Side-chain swaps in a nanobody modelled against O67189

The target, the protein with UniProt accession O67189, has the sequence: METTIFQFQKTFFTKPPKERVFVLHGEEQYLIRTFLSKLKEKYGENYTVLWGDEISEEEFYTALSETSIFGGSKEKAVVIYNFGDFLKKLGRKKKEKERLIKVLRNVKSNYVFIVYDAKLQKQELSSEPLKSVASFGGIVVANRLSKERIKQLVLKKFKEKGINVENDALEYLLQLTGYNLMELKLEVEKLIDYASEKKILTLDEVKRVAFSVSENVNVFEFVDLLLLKDYEKALKVLDSLISFGIHPLQIMKILSSYALKLYTLKRLEEKGEDLNKAMESVGIKNNFLKMKFKSYLKANSKEDLKNLILSLQRIDAFSKLYFQDTVQLLRDFLTSRLEREVVKNTSHGG

The starting binder, a nanobody (VHH), has the sequence: QVQLQESGGGLVQPGGSLRLSCAASGFTFSSYDMSWVRQAPGEGREWVSSISDSGGHTYYADSVKGRFTIARDNVKNTLYLLMDSLKSDDTAVYYCAKEDYDWDFSGEFDYWGQGTQVTVSS

The two are predicted to dock like this:
């Protein structure tokens, strides 16, 4: 079976197909992420994410065949990222690929979604194991939306809120974001909040409010919340990141980089270094980032940052040494920090 | 106003051929993916085929692959379905659909034409 993500989404949630294994790929990654968000909502605790670069062959095959014991439900939705990296672990041996194909063909109880972060070429789709998946399962494509269709989506959203956007303001917004739906959704929501009273948006207002350097949904928002010690919101954003297919090692890498830079800045401040100069010495040159790092330095002691660095090193080590889920370890870290904050507040009151 | 008008249906013997047309107006046809769906008596609607806005990509349900061909003419704002090797199971009302949706797929619905009847009988 080969179909579009629009048609697949309509049938899967109303009358699911008999096939159990699907490849999701395409240029419009927002549509894939939106489908997966709905899938997570439907399956709840039975929604499982596998990272092809992190798991062993036996863990992978076990996850595909096992049913959930929670809530009396028999089936899970198994979502696989970085499948190409898993294939690299198998190597080029025909026997290993044949075993993989046999396991995928025999998935009976679960739904399996192999998610790619780009559009696959015909050569890739014609190669094993994907050629076989097209036969007994399905290939689901999320094609790029036309610029005109994206423009109409944006106009529709403003119209729903009763906001009149000037033509030059709209064109600026679309060009600024490069017609990127992820960025557009974030910027449009900000503009709607800004214009909630006036009900009109001019070019000058869009230029002041919208930034194309709204990095992503996303990892920097998570890092910001964590470093400002808003652990409850950080947990919610972490769950979002995983649902959108952000790799947990990317999250760990960025957070570790920030923690190390902040620790270095604390040491340089103790030596009497000028803060702006110190920030440039660790690669922070952008004025917006300088403002954010000043906030992080105010919120965190040198000891806080040392303990954070050590905790991140332990999470990385445990995920590799004891085969524990990096996401769960990070979630446990945040929950532990949230619990300590609650105890501290109630004990201080006493 | 989005308007979709299907035509070209009729009665045909098994193994026969038909060409369906859908005239589109009220929107920028060349900017939207288009689909054919069908509904047999007593059944829900079944997706048949889709075509990208440029016509560069086509998709088919397994039940029609190799027998049906979807095409579009963006100058005439017309969608086509060439049906060959028709079977009794192809008997249905065939609808032309404009694919539309919201940012999160919620509150979104396809615009449908009134349909054209295809009957395959001996």
């Amino acid at each position: 079976m080969e179909t579009t993500i629009f048609q697949f989404q309509k049938t899967f949630f109303t009358k699911p197909p008999k096939e159990r294994v699907f490849v999701l790929h395409g240029e419009e990654q927002y549509l894939i992420r939106t489908f997966l968000s709905k899938l997570k909502e439907k399956y709840g605790e039975n929604y499982t994410v596998l990272w092809g670069d992190e798991i062993s062959e036996e863990e992978f095959y076990t996850a595909l065949s096992e049913t959930s014991i929670f809530g009396g439900s028999k089936e899970k939705a198994v979502v696989i990222y970085n499948f190409g990296d898993f294939l690299k672990k198998l190597g080029r041996k025909k026997k290993e690929k044949e075993r993989l194909i046999k396991v995928l063909r025999n998935v009976k109880s679960n739904y399996v979604f192999i998610v790619y972060d780009a559009k696959l070429q015909k050569q890739e789709l014609s190669s094993e194991p994907l050629k076989s998946v097209a036969s007994f399962g399905g290939i689901v494509v999320a094609n790029r939306l036309s610029k005109e269709r994206i423009k109409q989506l944006v106009l529709k959203k403003f119209k729903e809120k009763g906001i009149n956007v000037e033509n030059d303001a709209l064109e600026y917004l679309l060009q600024l974001t490069g017609y990127n739906l992820m960025e557009l959704k974030l910027e449009v929501e900000k503009l709607i909040d800004y214009a909630s009273e006036k009900k009109i948006l001019t070019l000058d207002e869009v230029k002041r409010v919208a930034f194309s350097v709204s990095e992503n949904v996303n990892v920097f928002e998570f890092v910001d919340l964590l470093l400002l010690k808003d652990y409850e919101k950080a947990l919610k954003v972490l769950d979002s990141l995983i649902s959108f297919g952000i790799h947990p090692l990317q999250i760990m890498k960025i957070l570790s980089s920030y923690a190390l830079k902040l620790y270095t800045l604390k040491r340089l401040e103790e030596k009497g270094e000028d803060l702006n100069k110190a920030m440039e010495s660790v690669g922070i040159k952008n004025n917006f980032l300088k403002m954010k790092f000043k906030s992080y330095l105010k919120a965190n002691s040198k000891e806080d940052l040392k303990n954070l660095i050590l905790s991140l090193q332990r999470i990385d080590a445990f995920s590799k040494l004891y085969f524990q889920d990096t996401v769960q370890l990070l979630r446990d870290f945040l929950t532990s920090r949230l619990e300590r904050e609650v105890v501290k507040n109630t004990s201080h009151g006493g | 106003q989005v308007q979709l008008q299907e035509s070209g249906g009729g009665l045909v013997q098994p193994g026969g051929s038909l060409r369906l047309s859908c005239a589109a107006s009220g929107f920028t046809f060349s900017s939207y993916d288009m689909s054919w769906v069908r509904q047999a008596p007593g059944e829900g609607r079944e997706w048949v085929s889709s075509i990208s806005d440029s016509g560069g990509h086509t998709y088919y349900a397994d039940s029609v692959k190799g027998r049906f061909t979807i095409a579009r003419d963006n100058v005439k704002n017309t969608l086509y379905l060439l049906m060959d090797s028709l079977k009794s199971d192809d008997t249905a009302v065939y609808y032309c659909a404009k694919e539309d949706y919201d940012w999160d797929f919620s509150g979104e619905f396809d615009y449908w034409g009134q349909g054209t009847q295809v009957t395959v009988s001996s």

The site combines the target's N-terminal strand with helices rich in lysine, arginine and hydrophobic residues. Initially, the binder's CDR2 lays Tyr59 against the strand, while CDR3 sets Tyr101, Trp103 and Phe105 among the helices. Numbering is sequential along each chain and follows no antibody scheme. All structures and binding outcomes here are computed, not measured.

The first variant has tyrosine in place of His57, histidine in place of Tyr101 and aspartate in place of Glu108. Predicted affinity for the target worsens. The binder cannot be placed reliably, so its new contacts are unknown. Tyr101 originally rests against target Phe6, Leu145, Arg149 and Leu153, a largely nonpolar patch that may suit a smaller, more polar histidine poorly, although the other swaps could also be responsible. The starting design remains the running best.

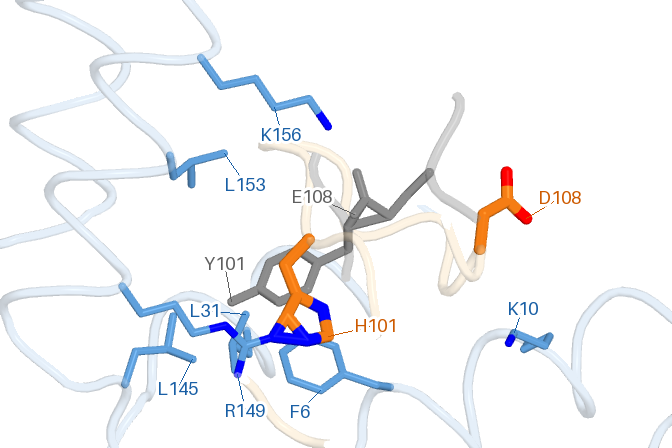
Histidine in place of Tyr101 and aspartate in place of Glu108, with old side chains gray, new ones orange, and target residues including Phe6, Lys10 and Arg149 blue. In every panel, a dashed line is a polar contact in that particular model; only those that persist from model to model count as bonds in the text.

As far as predicted binding goes, glutamate in place of Asp33 with serine in place of both His57 and Glu108 is about neutral. The longer Glu33 reaches target Thr4, and binder Phe105 gains a backbone hydrogen bond to target Gln9, but the serines only graze target Lys119 and Lys10. The replaced residues have little contact to lose, which may explain the tolerance. None of the swaps is kept.

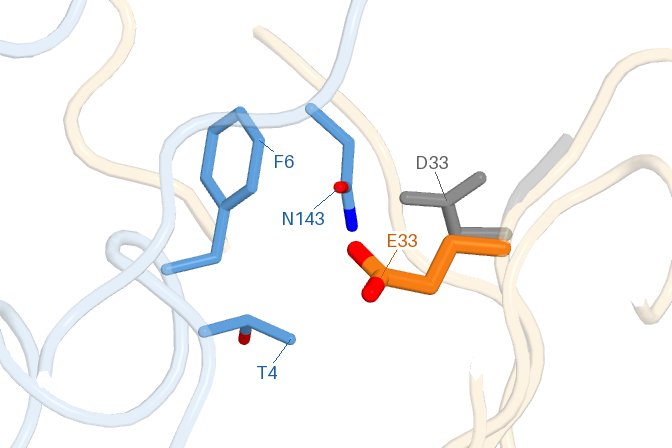
Glutamate in place of Asp33, with target Thr4, Phe6 and Asn143.

Were the binder to take on glutamate in place of both His57 and Ser106, the expected result would be an improvement in binding. Both positions start with only glancing contact. Glu57 now forms a salt bridge with target Lys119 and a hydrogen bond to target Asn143, while Glu106 pairs with target Lys38. Binder Asp104 also gains a salt bridge to target Lys157. Matching acids to this basic surface plausibly helps, and the variant becomes the running best.

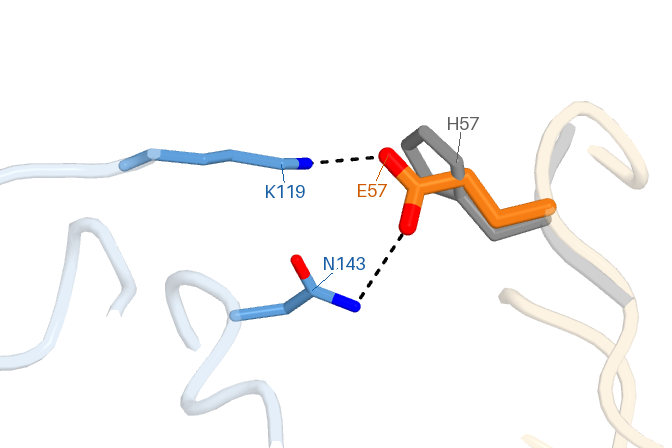
Glutamate in place of His57, with target Lys119 and Asn143.

If the binder is given tyrosine in place of both Ser50 and Glu108, serine in place of both Glu57 and Glu106, and histidine in place of Tyr111, it is predicted to bind better. Where Ser50 only brushes target Gln7, the larger Tyr50 lies against target Thr4 and hydrogen-bonds to Asn143. The glutamates' salt bridges disappear, though Ser106 hydrogen-bonds to target Lys38, and new bridges join binder Asp33 and Lys65 to target Arg149 and Glu2, respectively. Tyr108 makes light contact and His111 nothing steady. Filling space beside the strand may outweigh the lost charges. This variant is the new running best.

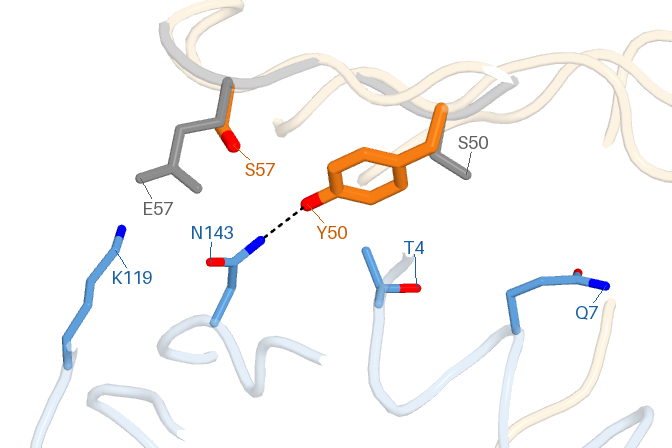
Tyrosine in place of Ser50 and serine in place of Glu57, with target Thr4, Gln7, Lys119 and Asn143.

The binder bearing serine in place of Tyr50, histidine in place of Ser57 and aspartate in place of Ser106 is predicted to engage the target far less tightly than the running best does. The binder shifts, Ser50 fails to reproduce the tyrosine's contacts, and CDR1 loses interactions with target Ser146, Glu148 and Arg149. His57 meets target Glu2 and Thr4, and Asp106 pairs with target Lys38, apparently without making up the loss. The swaps are dropped.

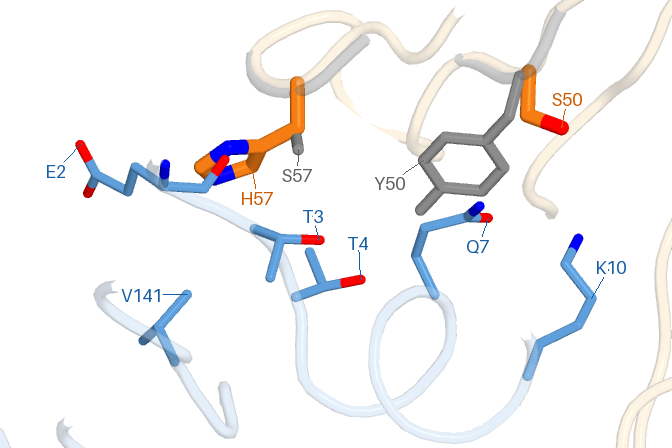
Serine in place of Tyr50 and histidine in place of Ser57, with the old binder overlaid on the new pose beside target Glu2, Thr4, Gln7 and Lys10.

Another variant has serine in place of Tyr50 and tyrosine in place of Asp53. Computed affinity worsens sharply. The binder moves again: Ser50 hydrogen-bonds to target Lys10, position 53 leaves target Ser146 for Gln152, and CDR1 gives up contacts with target Ser146, Glu148 and Arg149. The recurring shift suggests that Tyr50 helps set the binder's orientation. The running best stands.

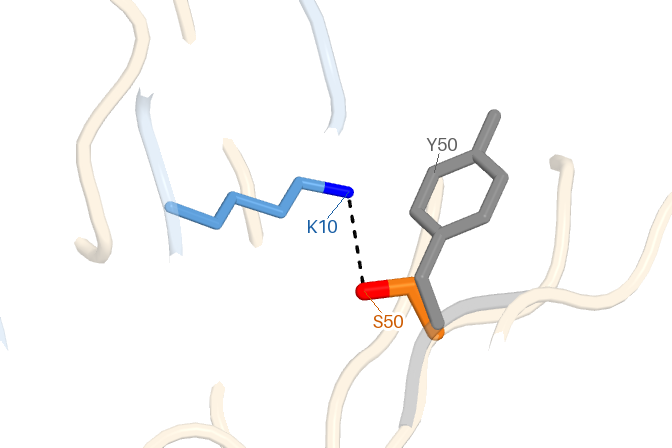
Serine in place of Tyr50, with the old binder overlaid on the new pose beside target Lys10.

For modelled binding, glutamate in place of Asp104 is essentially neutral. Either acid forms a salt bridge with target Lys185. The longer one also approaches the negative charge of target Glu189, so its extra reach seems to offer no advantage. Asp104 stays.

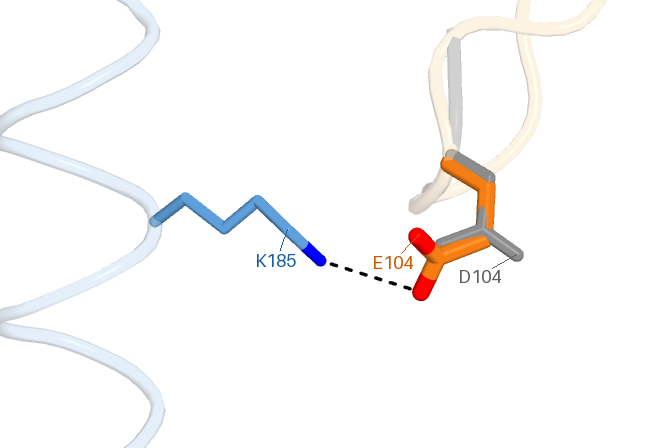
Glutamate in place of Asp104, with target Lys185.

Were the binder to take on serine in place of Tyr50 and histidine in place of Ser57, the predicted result would be a large loss of binding. No dependable arrangement emerges to show why. Removal of Tyr50, with its contacts to target Thr4 and Asn143, is common to all the large losses so far and is the likeliest cause, though this is not a single swap. Neither change is retained.

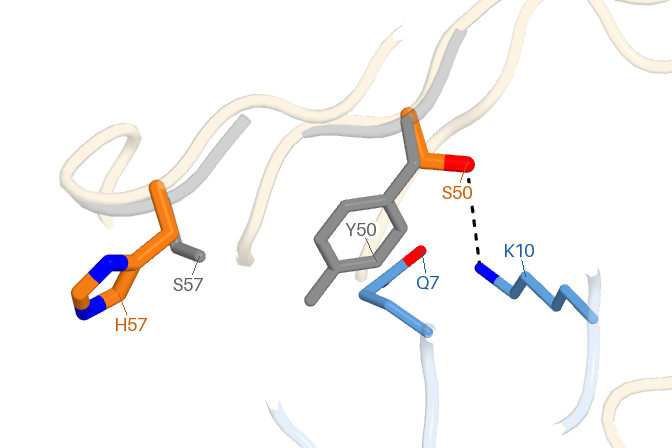
Serine in place of Tyr50 and histidine in place of Ser57, with the old binder overlaid on the new pose beside target Gln7 and Lys10.

If the binder is given arginine in place of Asp104 and glutamate in place of Ser106, it is expected to bind far worse. The old residues engage target Lys185 and Lys38, respectively, but the new complex is too uncertain to read. Since Glu106 appears in an earlier improvement, suspicion falls on Arg104, which would bring positive charge toward target lysines. The running best is unchanged.

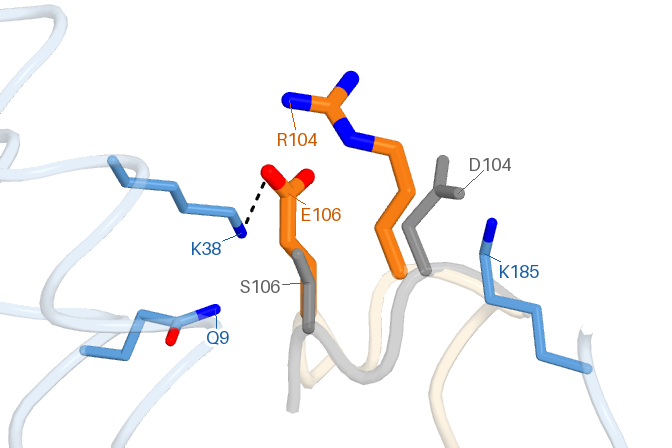
Arginine in place of Asp104 and glutamate in place of Ser106, with target Gln9, Lys38 and Lys185.

The binder bearing glutamate in place of Asp33, threonine in place of Ser52, aspartate in place of Ser57, phenylalanine in place of Tyr101 and alanine in place of Gly107 is modelled to engage the target more tightly than the running best does. Phe101 keeps its ring against target Phe6, Leu145 and Arg149, trades Leu31 for Leu153, and adds a backbone hydrogen bond to Lys156. Ala107 settles against target Phe6 and Lys10, which glycine only skims. Glu33 preserves the bridge to target Arg149, while Thr52 and Asp57 remain peripheral. The hydrogen bond to target Asn143 passes from binder Tyr50 to Tyr59, and binder Glu99 pairs with target Lys10. Closer nonpolar packing is a plausible reason, but no swap can be credited alone. All are carried forward.

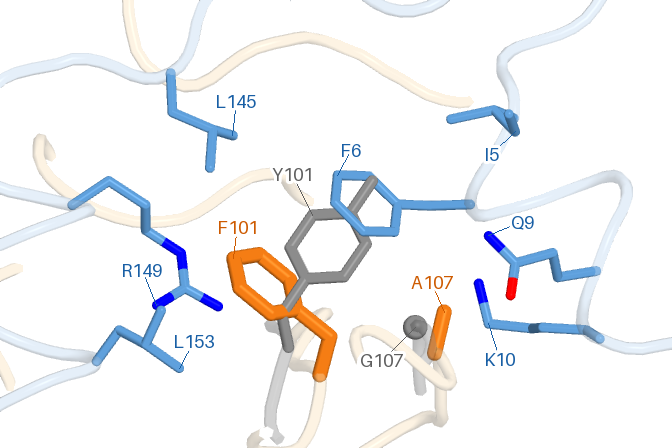
Phenylalanine in place of Tyr101 and alanine in place of Gly107, with target Phe6, Lys10, Leu145, Arg149 and Leu153.

The next variant has serine in place of Thr52, glutamate in place of Asp104 and threonine in place of Ser106. Predicted affinity is roughly maintained. Ser52 gives up only a faint contact. Glu104 gains a bridge to target Lys185 but again nears Glu189, and Thr106 lacks serine's hydrogen bond to target Lys38. Gains and losses appear to cancel, and the variant is set aside.

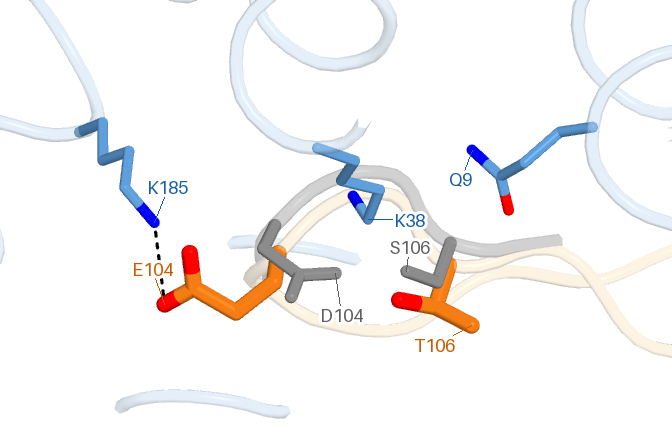
Glutamate in place of Asp104 and threonine in place of Ser106, with target Gln9, Lys38 and Lys185.

As far as computed binding goes, isoleucine in place of Trp103 with glutamine in place of Tyr108 and tyrosine in place of Phe109 is detrimental. Trp103 spans target Leu153, Lys157, Lys185 and Val188 and hydrogen-bonds to Glu189. Isoleucine contacts target Val154, Lys157 and Leu184, but offers neither the broad ring nor its hydrogen-bond donor. Gln108 moves toward target Lys10 and Tyr109 toward Lys156, while binder Tyr59 loses part of its hold on the strand. Losing the indole may be the main cost, though the swaps are not separated. None is kept.

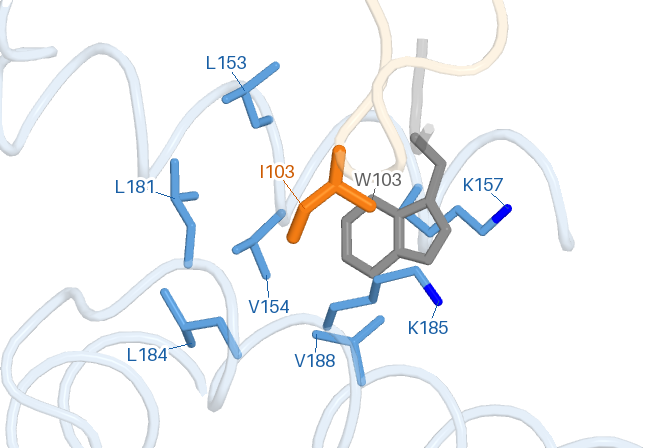
Isoleucine in place of Trp103, with target Leu153, Val154, Lys157, Leu184, Lys185 and Val188.

Were the binder to take on glutamate in place of Asp57, arginine in place of Lys98 and threonine in place of Ser106, little change in binding would be expected. Glu57 turns a marginal contact with target Lys119 into a salt bridge, Thr106 keeps the hydrogen bond to target Lys38, and position 98 has no steady contact either way. Binder Asp53 and Tyr59 lose hydrogen bonds, perhaps offsetting the gains. The running best holds.

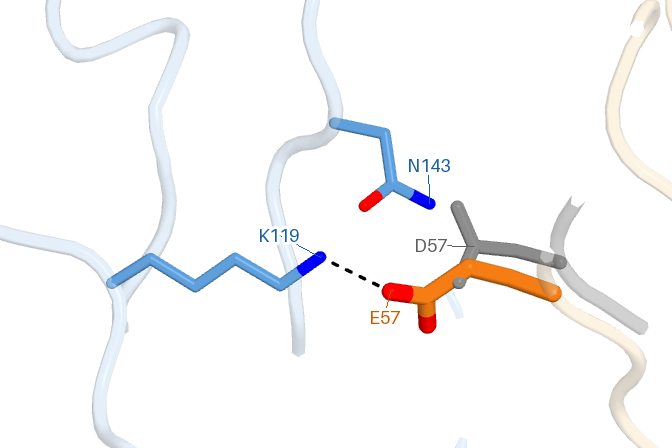
Glutamate in place of Asp57, with target Lys119 and Asn143.

If the binder is given only glutamate in place of Asp57, it is predicted to bind worse. Here Glu57 hydrogen-bonds to target Asn143 without bridging to Lys119, while binder Tyr50 loses its packing against target Thr4, and binder Tyr59 against target Glu2 and Val141. The longer acid may unsettle these tyrosines. Because Glu57 also appears in improved and neutral variants, its effect seems to depend on the surrounding sequence. Asp57 stays.

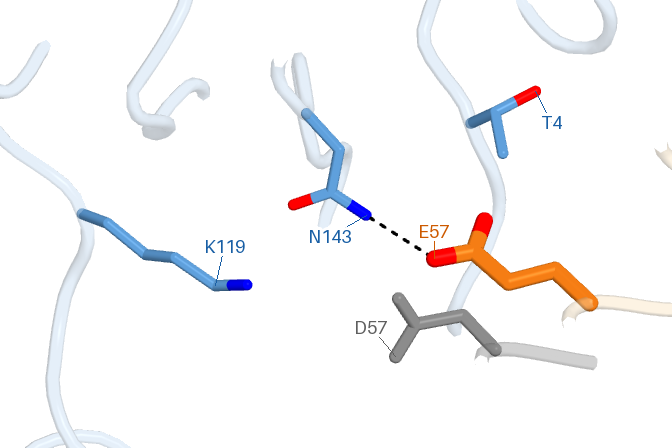
Glutamate in place of Asp57, with target Thr4, Lys119 and Asn143.

The best design overall carries Glu33, Tyr50, Thr52, Asp57, Phe101, Ala107, Tyr108 and His111. Its interface is confidently modelled, and it is predicted to bind far better than the start. Its sequence is: QVQLQESGGGLVQPGGSLRLSCAASGFTFSSYEMSWVRQAPGEGREWVSYITDSGGDTYYADSVKGRFTIARDNVKNTLYLLMDSLKSDDTAVYYCAKEDFDWDFSAYFDHWGQGTQVTVSS

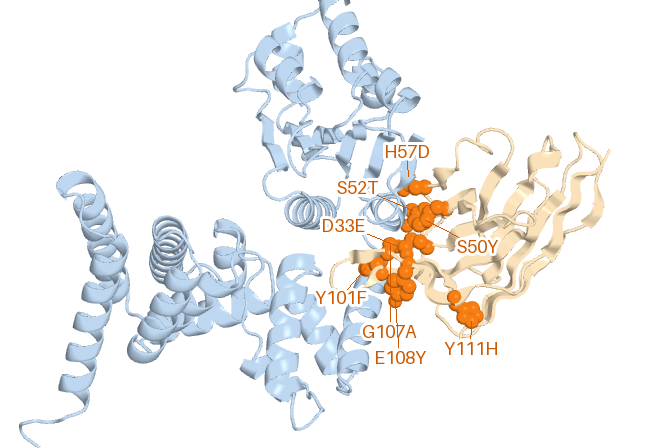
The final complex, with the target pale blue, the binder pale orange and side chains that differ from the start as orange spheres.

Against this target, the predictions favor aromatic packing bordered by acids. Binder Tyr50 and Tyr59 cover the target's N-terminal strand, Phe101 and a small Ala107 meet target Phe6, and binder Trp103 and Phe105 lie among the helices. Acids at binder positions 33, 99 and 100 complement the basic surface formed by target Lys10, Arg149 and Lys156. Either acid suits position 104, and serine suffices at 106. Most of these preferences are inferred from combined swaps, and an added salt bridge does not guarantee a predicted gain. The predictions argue against shrinking Tyr50 or Trp103, histidine at 101, arginine at 104, and lengthening Asp57 on its own.